# Shaping a nanobody for a charged helical surface

How can a binder grip a surface where charged side chains crowd around small greasy patches? It must cover those patches without burying charges that lack partners. A mostly helical site on the crAss001_48 related protein from Acinetobacter poses this problem for a nanobody.

The target sequence: MEGYRLFAKPQPPKNHIERMQSEKHELDVKLTALKAFLAKLGTDEAPLLTDEQVNSLELQAKAMEDYSDILGYRIEYDSEYLNAIGG

The starting nanobody: QVQLQESGGGLVMTGGSLRLSCAVSGRPAAILNVAWFRQAPGKEREFVSGMSFIPRGTYSADSVKDRFTISRDKTKNTVYLQMNSLKPEDTAVYYCAALVSDVSDGKVDPDAYNYWGQGTQVTVSS

Predicted structure:
Amino acid sequence: MEGYRLFAKPQPPKNHIERMQSEKHELDVKLTALKAFLAKLGTDEAPLLTDEQVNSLELQAKAMEDYSDILGYRIEYDSEYLNAIGG
Amino acid sequence: QVQLQESGGGLVMTGGSLRLSCAVSGRPAAILNVAWFRQAPGKEREFVSGMSFIPRGTYSADSVKDRFTISRDKTKNTVYLQMNSLKPEDTAVYYCAALVSDVSDGKVDPDAYNYWGQGTQVTVSS
């Protein structure tokens, strides 16, 4: 039933997963704020920006969302790997 | 501004499958959540299936969760609803809707959604 002890073999450090979780949380807060700013650009309250500035912010949001998704995948995979070597 | 356009509706036999598409344009990077709703004649609009982008997750009404799957192609800014094992009671106009406000997943109330498509008819015949 139980496999190998988690701490008896090389293992990803637990603080590594916690670091990724903290990084993802901070990223998601900033991404949510950027998405809210982008939502204003389609309204009468839109700040004055050039098309290039808008394009850059949209590319930035896309990059941040991809990064957030990759962190989520890594957190899930490393957590499952840790469980597999402990189970 | 965000615009949504549904496609993929049509007539299908009981037990058949359809895939609906919700193409997002305008400011797709602003979206936090996309959901599908449906409205049958004489009934209220009801939640079908949704996807949160932050954190990424999916959620579906109990009546469809084993038959319908929501997915996203980020490069095409398109959200899909794969509908399998269709039944006559699935007959409805299907709408996609988008949230741009800071609202978490699990939203099933149509009044929470900021933008709506025009709808696509799905008809399931016996």

All structures and binding effects here are model predictions, not experimental findings. Numbering is sequential along each chain, rather than by an antibody scheme. Replacements are always in the nanobody, and each design is compared with the reference, the best design so far.

## I31V + F53V + R56N

In CDR1, the backbone of Ile31 hydrogen-bonds to target Lys35. In CDR2, Phe53 grazes target Glu65 and Arg56 forms a salt bridge with target Asp69. What is the net effect of replacing all three?

A large predicted loss in binding, with no reliable pose. Removing bulk and a charge pair may both matter, but their effects cannot be separated.

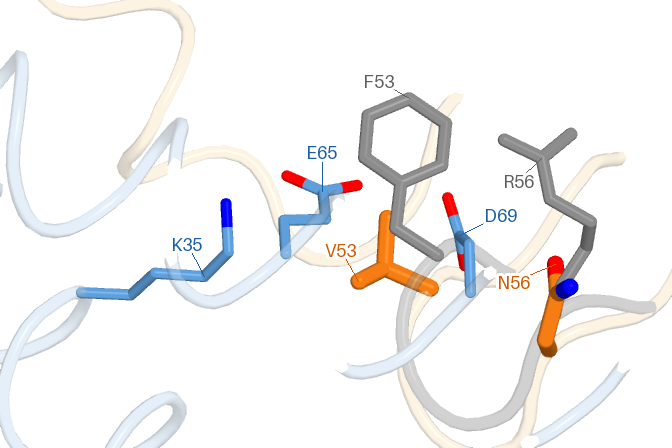
F53V and R56N overlaid on the reference pose near target Lys35, Glu65 and Asp69, with old side chains gray, new ones orange and target residues blue. Only one of the repeated predictions is pictured each time, with dashes for its possible hydrogen bonds; the description keeps to bonds found in a majority of the models.

## R27S + F53G + D102N

Arg27 in CDR1 rests against target Leu41 and pairs with target Glu58. Phe53 skims target Glu65, and Asp102 in CDR3 has no steady partner. What happens to binding with these replacements?

It is predicted to weaken sharply, and no dependable pose emerges. Serine cannot reproduce arginine's reach or charge, though either other replacement could contribute.

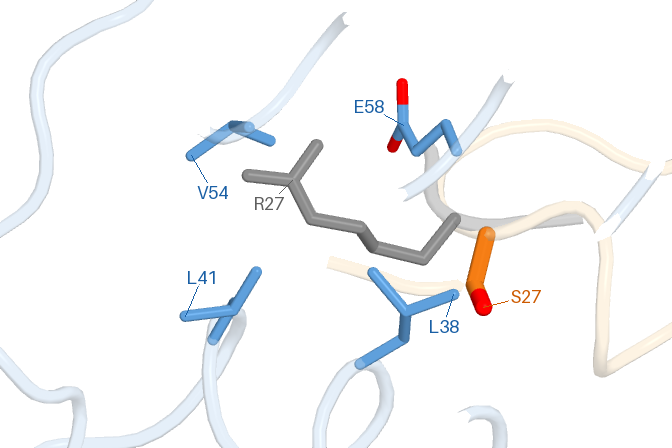
R27S overlaid on the reference pose, with target Leu38, Leu41, Val54 and Glu58.

## I31K

Ile31 bonds to target Lys35 through its backbone, which lysine shares. Is I31K a gain, a loss or neutral?

A large predicted loss, leaving the placement uncertain. A positive charge near target Lys35 may be unwelcome, or isoleucine's shape may be needed.

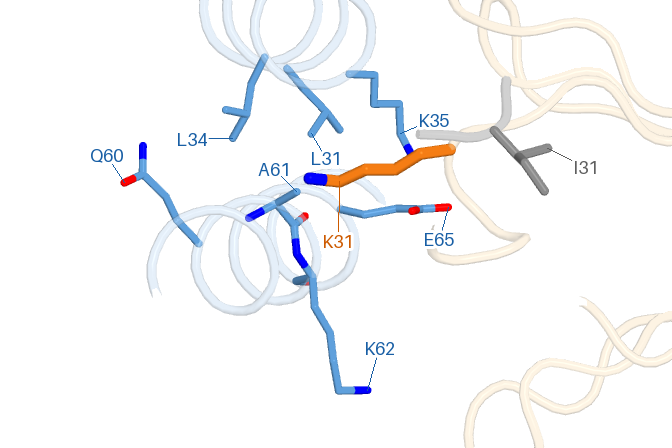
I31K overlaid on the reference pose, with target residues including Leu31, Lys35, Ala61 and Glu65.

## G26T + F53M + D102G

Gly26 in CDR1 brushes target Glu58, Phe53 brushes target Glu65, and Asp102 makes no lasting contact. Does this design show enhanced affinity?

No, predicted affinity is greatly diminished, with no trustworthy pose. Such faint contacts explain little. Removing one glycine and adding another may disturb the loops.

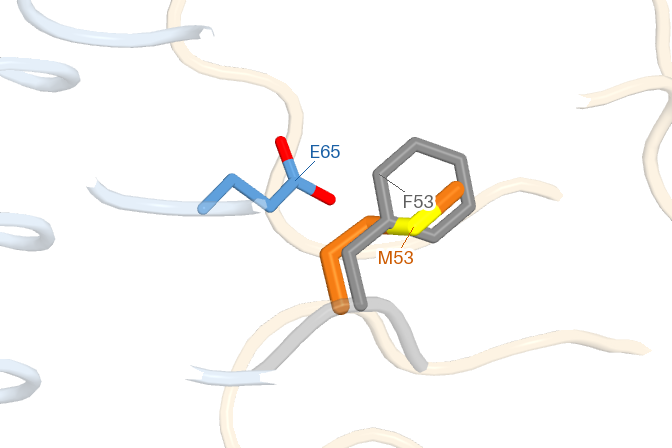
F53M overlaid on the reference pose beside target Glu65.

## R27G

Here Arg27 alone is replaced, losing the side chain that meets target Leu41 and Glu58. What is the net effect?

A large loss in predicted binding, without a settled pose. Arginine probably serves twice, packing with its hydrocarbon stem and pairing with its charged tip. Glycine does neither and may also loosen the loop.

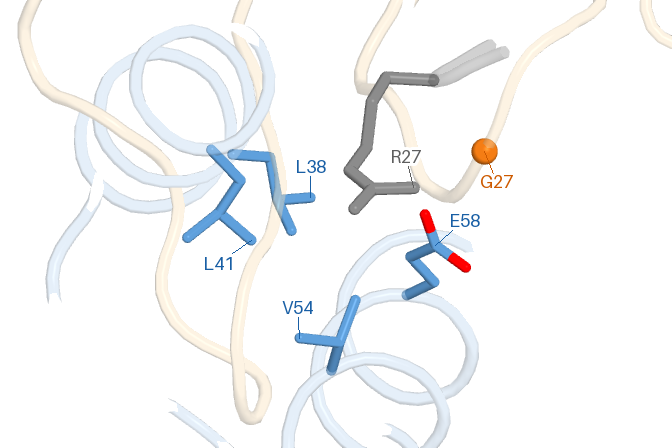
R27G overlaid on the reference pose, with target Leu38, Leu41, Val54 and Glu58.

## P28I + L32M + G106V

Leu32 in CDR1 lies against target Lys35, while Pro28 in CDR1 and Gly106 in CDR3 lack steady contacts. What happens to binding when all three change?

It is predicted to improve, and this design becomes the reference. Met32 keeps the contact with target Lys35, Ile28 just reaches that lysine, and Val106 has no regular partner. In CDR2, Ile54 gains packing against target Thr32. The loops may sit more snugly, but no single replacement can take the credit.

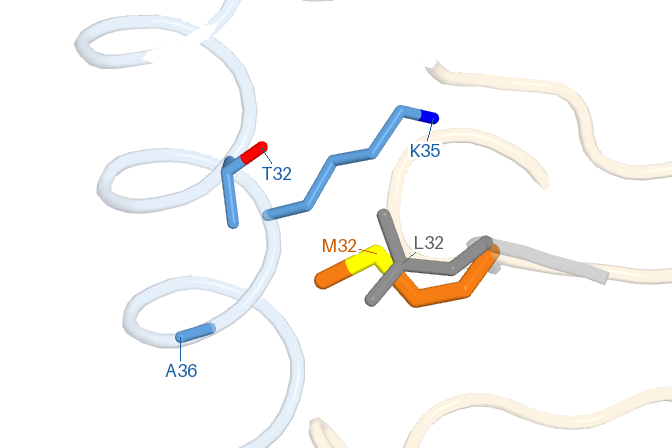
L32M with target Thr32, Lys35 and Ala36.

## D111S

Asp111 in CDR3 has no steady target contact. Is trading its charge for serine's hydroxyl a gain, a loss or neutral?

Neutral, by prediction, so Asp111 stays. Serine finds no partner either, and Ile54 loses its contact with target Thr32 at no evident cost.

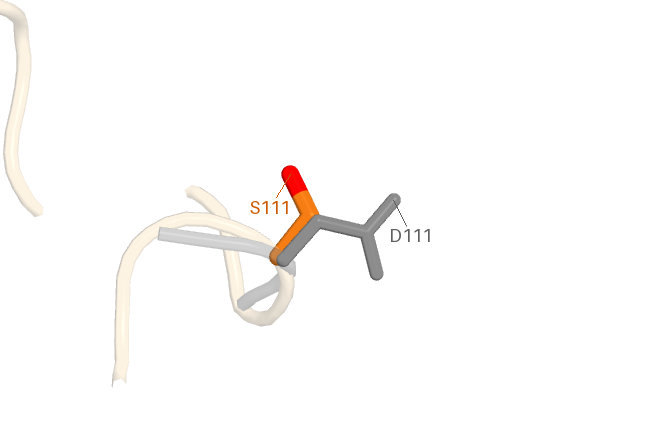
D111S, with no target residue close enough to draw.

## R56I

In the current reference, Arg56 only grazes target Asp69. Does isoleucine here enhance affinity?

No, predicted affinity is diminished. Ile56 does pack against target Asp69, but a hydrocarbon offers a carboxylate neither opposite charge nor hydrogen bonds. Even a loosely placed arginine probably suits this acidic patch better.

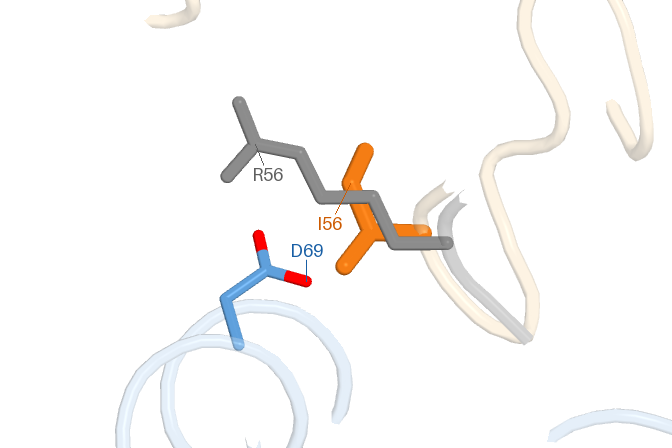
R56I beside target Asp69.

## I31L

Leucine is an isomer of Ile31, whose backbone bonds to target Lys35. What is the net effect of moving the side chain's branch?

A large predicted loss. The hydrogen bond survives, while Ile54 loses contact with target Thr32. That also happens harmlessly with D111S, so the contacts do not explain this result. Isoleucine's branch next to the backbone may help shape CDR1.

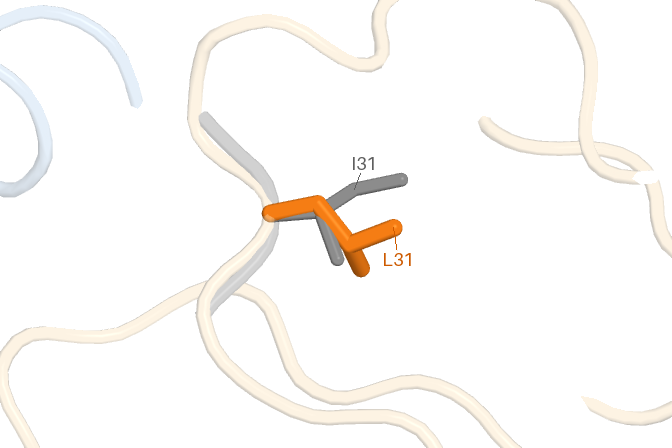
I31L, with no target residue near enough to show.

## G57P

Gly57 in CDR2 makes no steady target contact. What happens to binding if the most flexible residue becomes the most constrained?

Predicted binding improves, and G57P joins the reference. Pro57 has no steady contact itself, but nearby Pro55 gains a backbone hydrogen bond to target Lys24 and packs against target Ser68 and Asp69. The new proline probably holds the loop in a shape that presents Pro55 to the target.

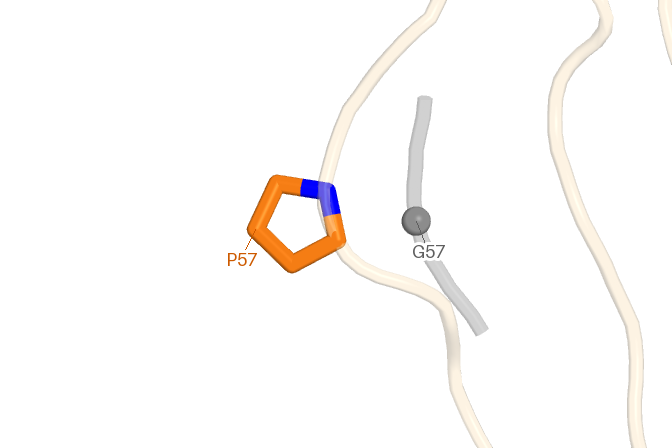
G57P, with no target residue within drawing range.

## R27A + F53Y + I54F

Arg27 meets target Leu41 and Glu58. Phe53 now lightly touches target Leu31, Lys35 and Glu65, while Ile54 nestles against target Asp28, Leu31, Thr32 and Lys35. Is replacing all three a gain, a loss or neutral?

A large predicted loss, with no convincing pose. Losing arginine may be enough, as R27G suggests, although the bulkier CDR2 residues could also crowd the helix.

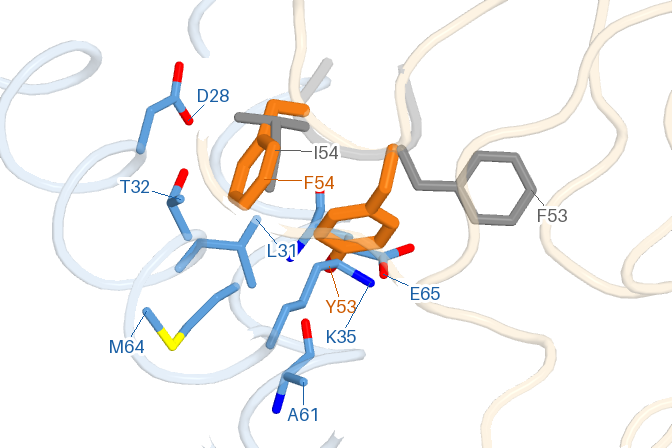
I54F and F53Y overlaid on the reference pose, with target residues including Asp28, Leu31, Thr32, Lys35 and Glu65.

## I31W

Tryptophan offers far more surface than Ile31, the backbone partner of target Lys35. Does it enhance affinity?

No, predicted affinity falls steeply and the pose is unresolved. With lysine and leucine also costly, this position seems to need isoleucine's particular shape more than general greasiness.

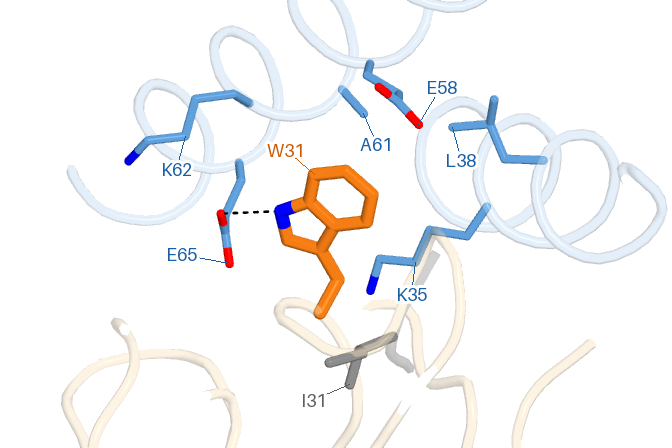
I31W with target residues including Lys35, Leu38, Glu58 and Glu65.

## S104T

Ser104 in CDR3 brushes target Thr32. What is the net effect of adding a methyl group?

Essentially none is predicted, and Ser104 stays. Thr104 packs against target Thr32, but the binder's Met32 loses a contact with target Ala36. The two changes may offset each other.

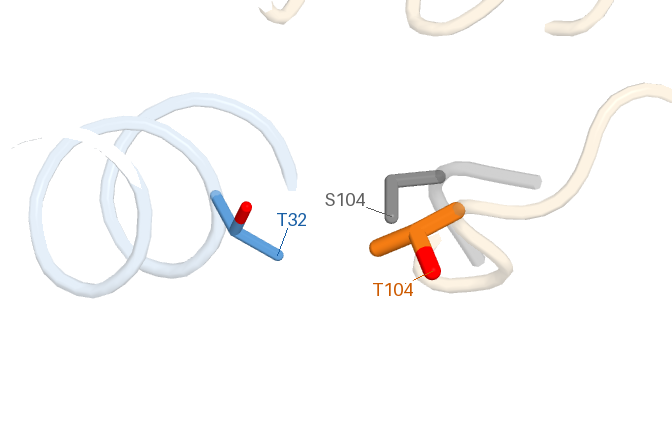
S104T beside target Thr32.

## D102W

In the current reference, Asp102 rests against target Ala36. What happens to binding with tryptophan there?

It becomes much weaker in the prediction, with no reliable placement. Alanine might seem to invite a hydrophobic partner, but the large ring may not fit, or aspartate may support the CDR3 loop.

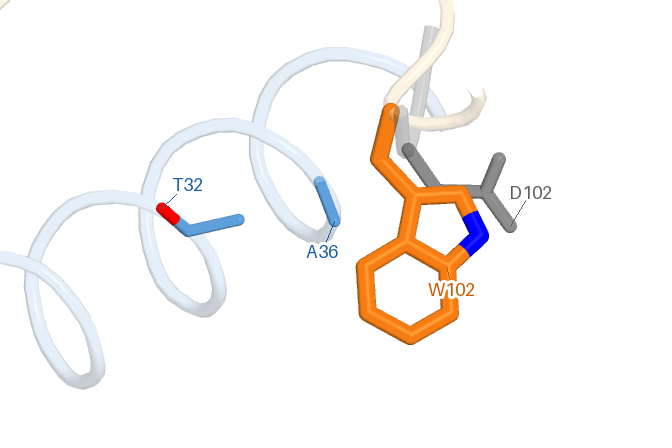
D102W overlaid on the reference pose, with target Thr32 and Ala36.

## I54L

Ile54 sits against target Asp28, Leu31, Thr32 and Lys35. Is its isomer leucine a gain, a loss or neutral?

A large predicted loss. Of those partners, Leu54 keeps only target Leu31. Size and greasiness are unchanged, so the fit to this helix probably depends on where the side chain branches.

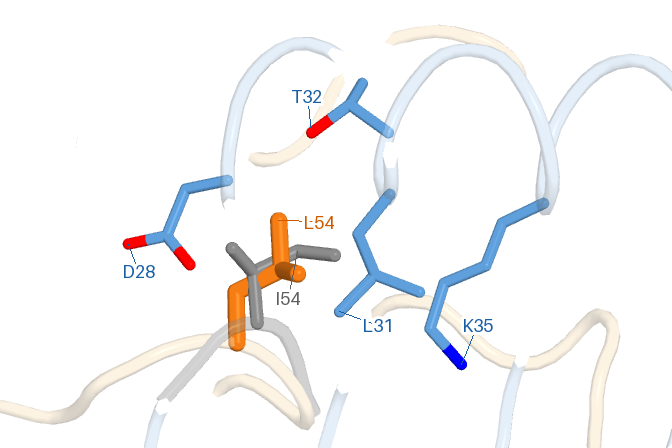
I54L with target Asp28, Leu31, Thr32 and Lys35.

## R27F

Arg27 packs against target Leu41 and forms a salt bridge with target Glu58. Does an aromatic ring in its place enhance affinity?

No, predicted affinity is greatly diminished, and no firm pose appears. Phenylalanine could cover leucine but cannot pair with glutamate. Alongside R27G, this suggests that bulk cannot substitute for arginine's charge and flexible reach.

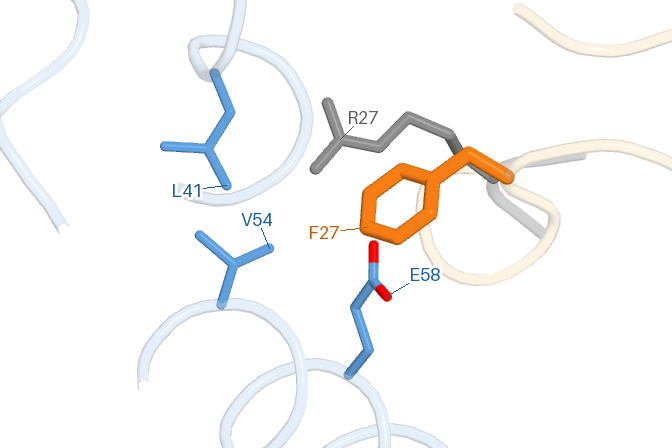
R27F overlaid on the reference pose, with target Leu41, Val54 and Glu58.

## What this target wants

The best design carries P28I + L32M + G106V + G57P. Its predicted binding is far better than the starting nanobody's, and its modelled interface is moderately confident.

Its sequence: QVQLQESGGGLVMTGGSLRLSCAVSGRIAAIMNVAWFRQAPGKEREFVSGMSFIPRPTYSADSVKDRFTISRDKTKNTVYLQMNSLKPEDTAVYYCAALVSDVSDVKVDPDAYNYWGQGTQVTVSS

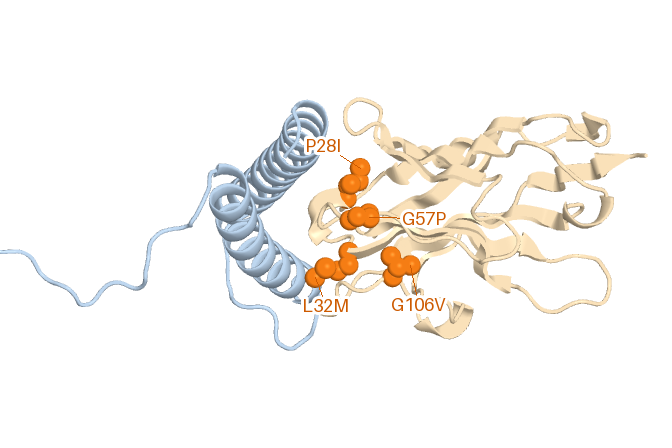
The whole final complex, with the target pale blue, the binder pale orange and side chains that differ from the start as orange spheres.

The predictions favor close-fitting hydrophobic residues around target Lys35. Isoleucine suits positions 31 and 54, the backbones of Ala29 and Ile31 hydrogen-bond to that lysine, and Met32 spans target Thr32, Lys35 and Ala36. In CDR3, Val100 and Asp102 cover target Ala39 and Ala36.

The acidic residues call for positive partners: Arg27 for target Glu58, and Arg56 near target Asp69. Framework Arg72 pairs with target Glu65, and Lys74 with target Asp66 and Asp69, though neither is tested by replacement. Proline at position 57 is favored, apparently for positioning Pro55.

The predictions argue against removing the charge at 27 or 56, placing tryptophan at 31 or 102, and treating leucine as interchangeable with isoleucine. Phe53 is never replaced alone, so its importance remains open.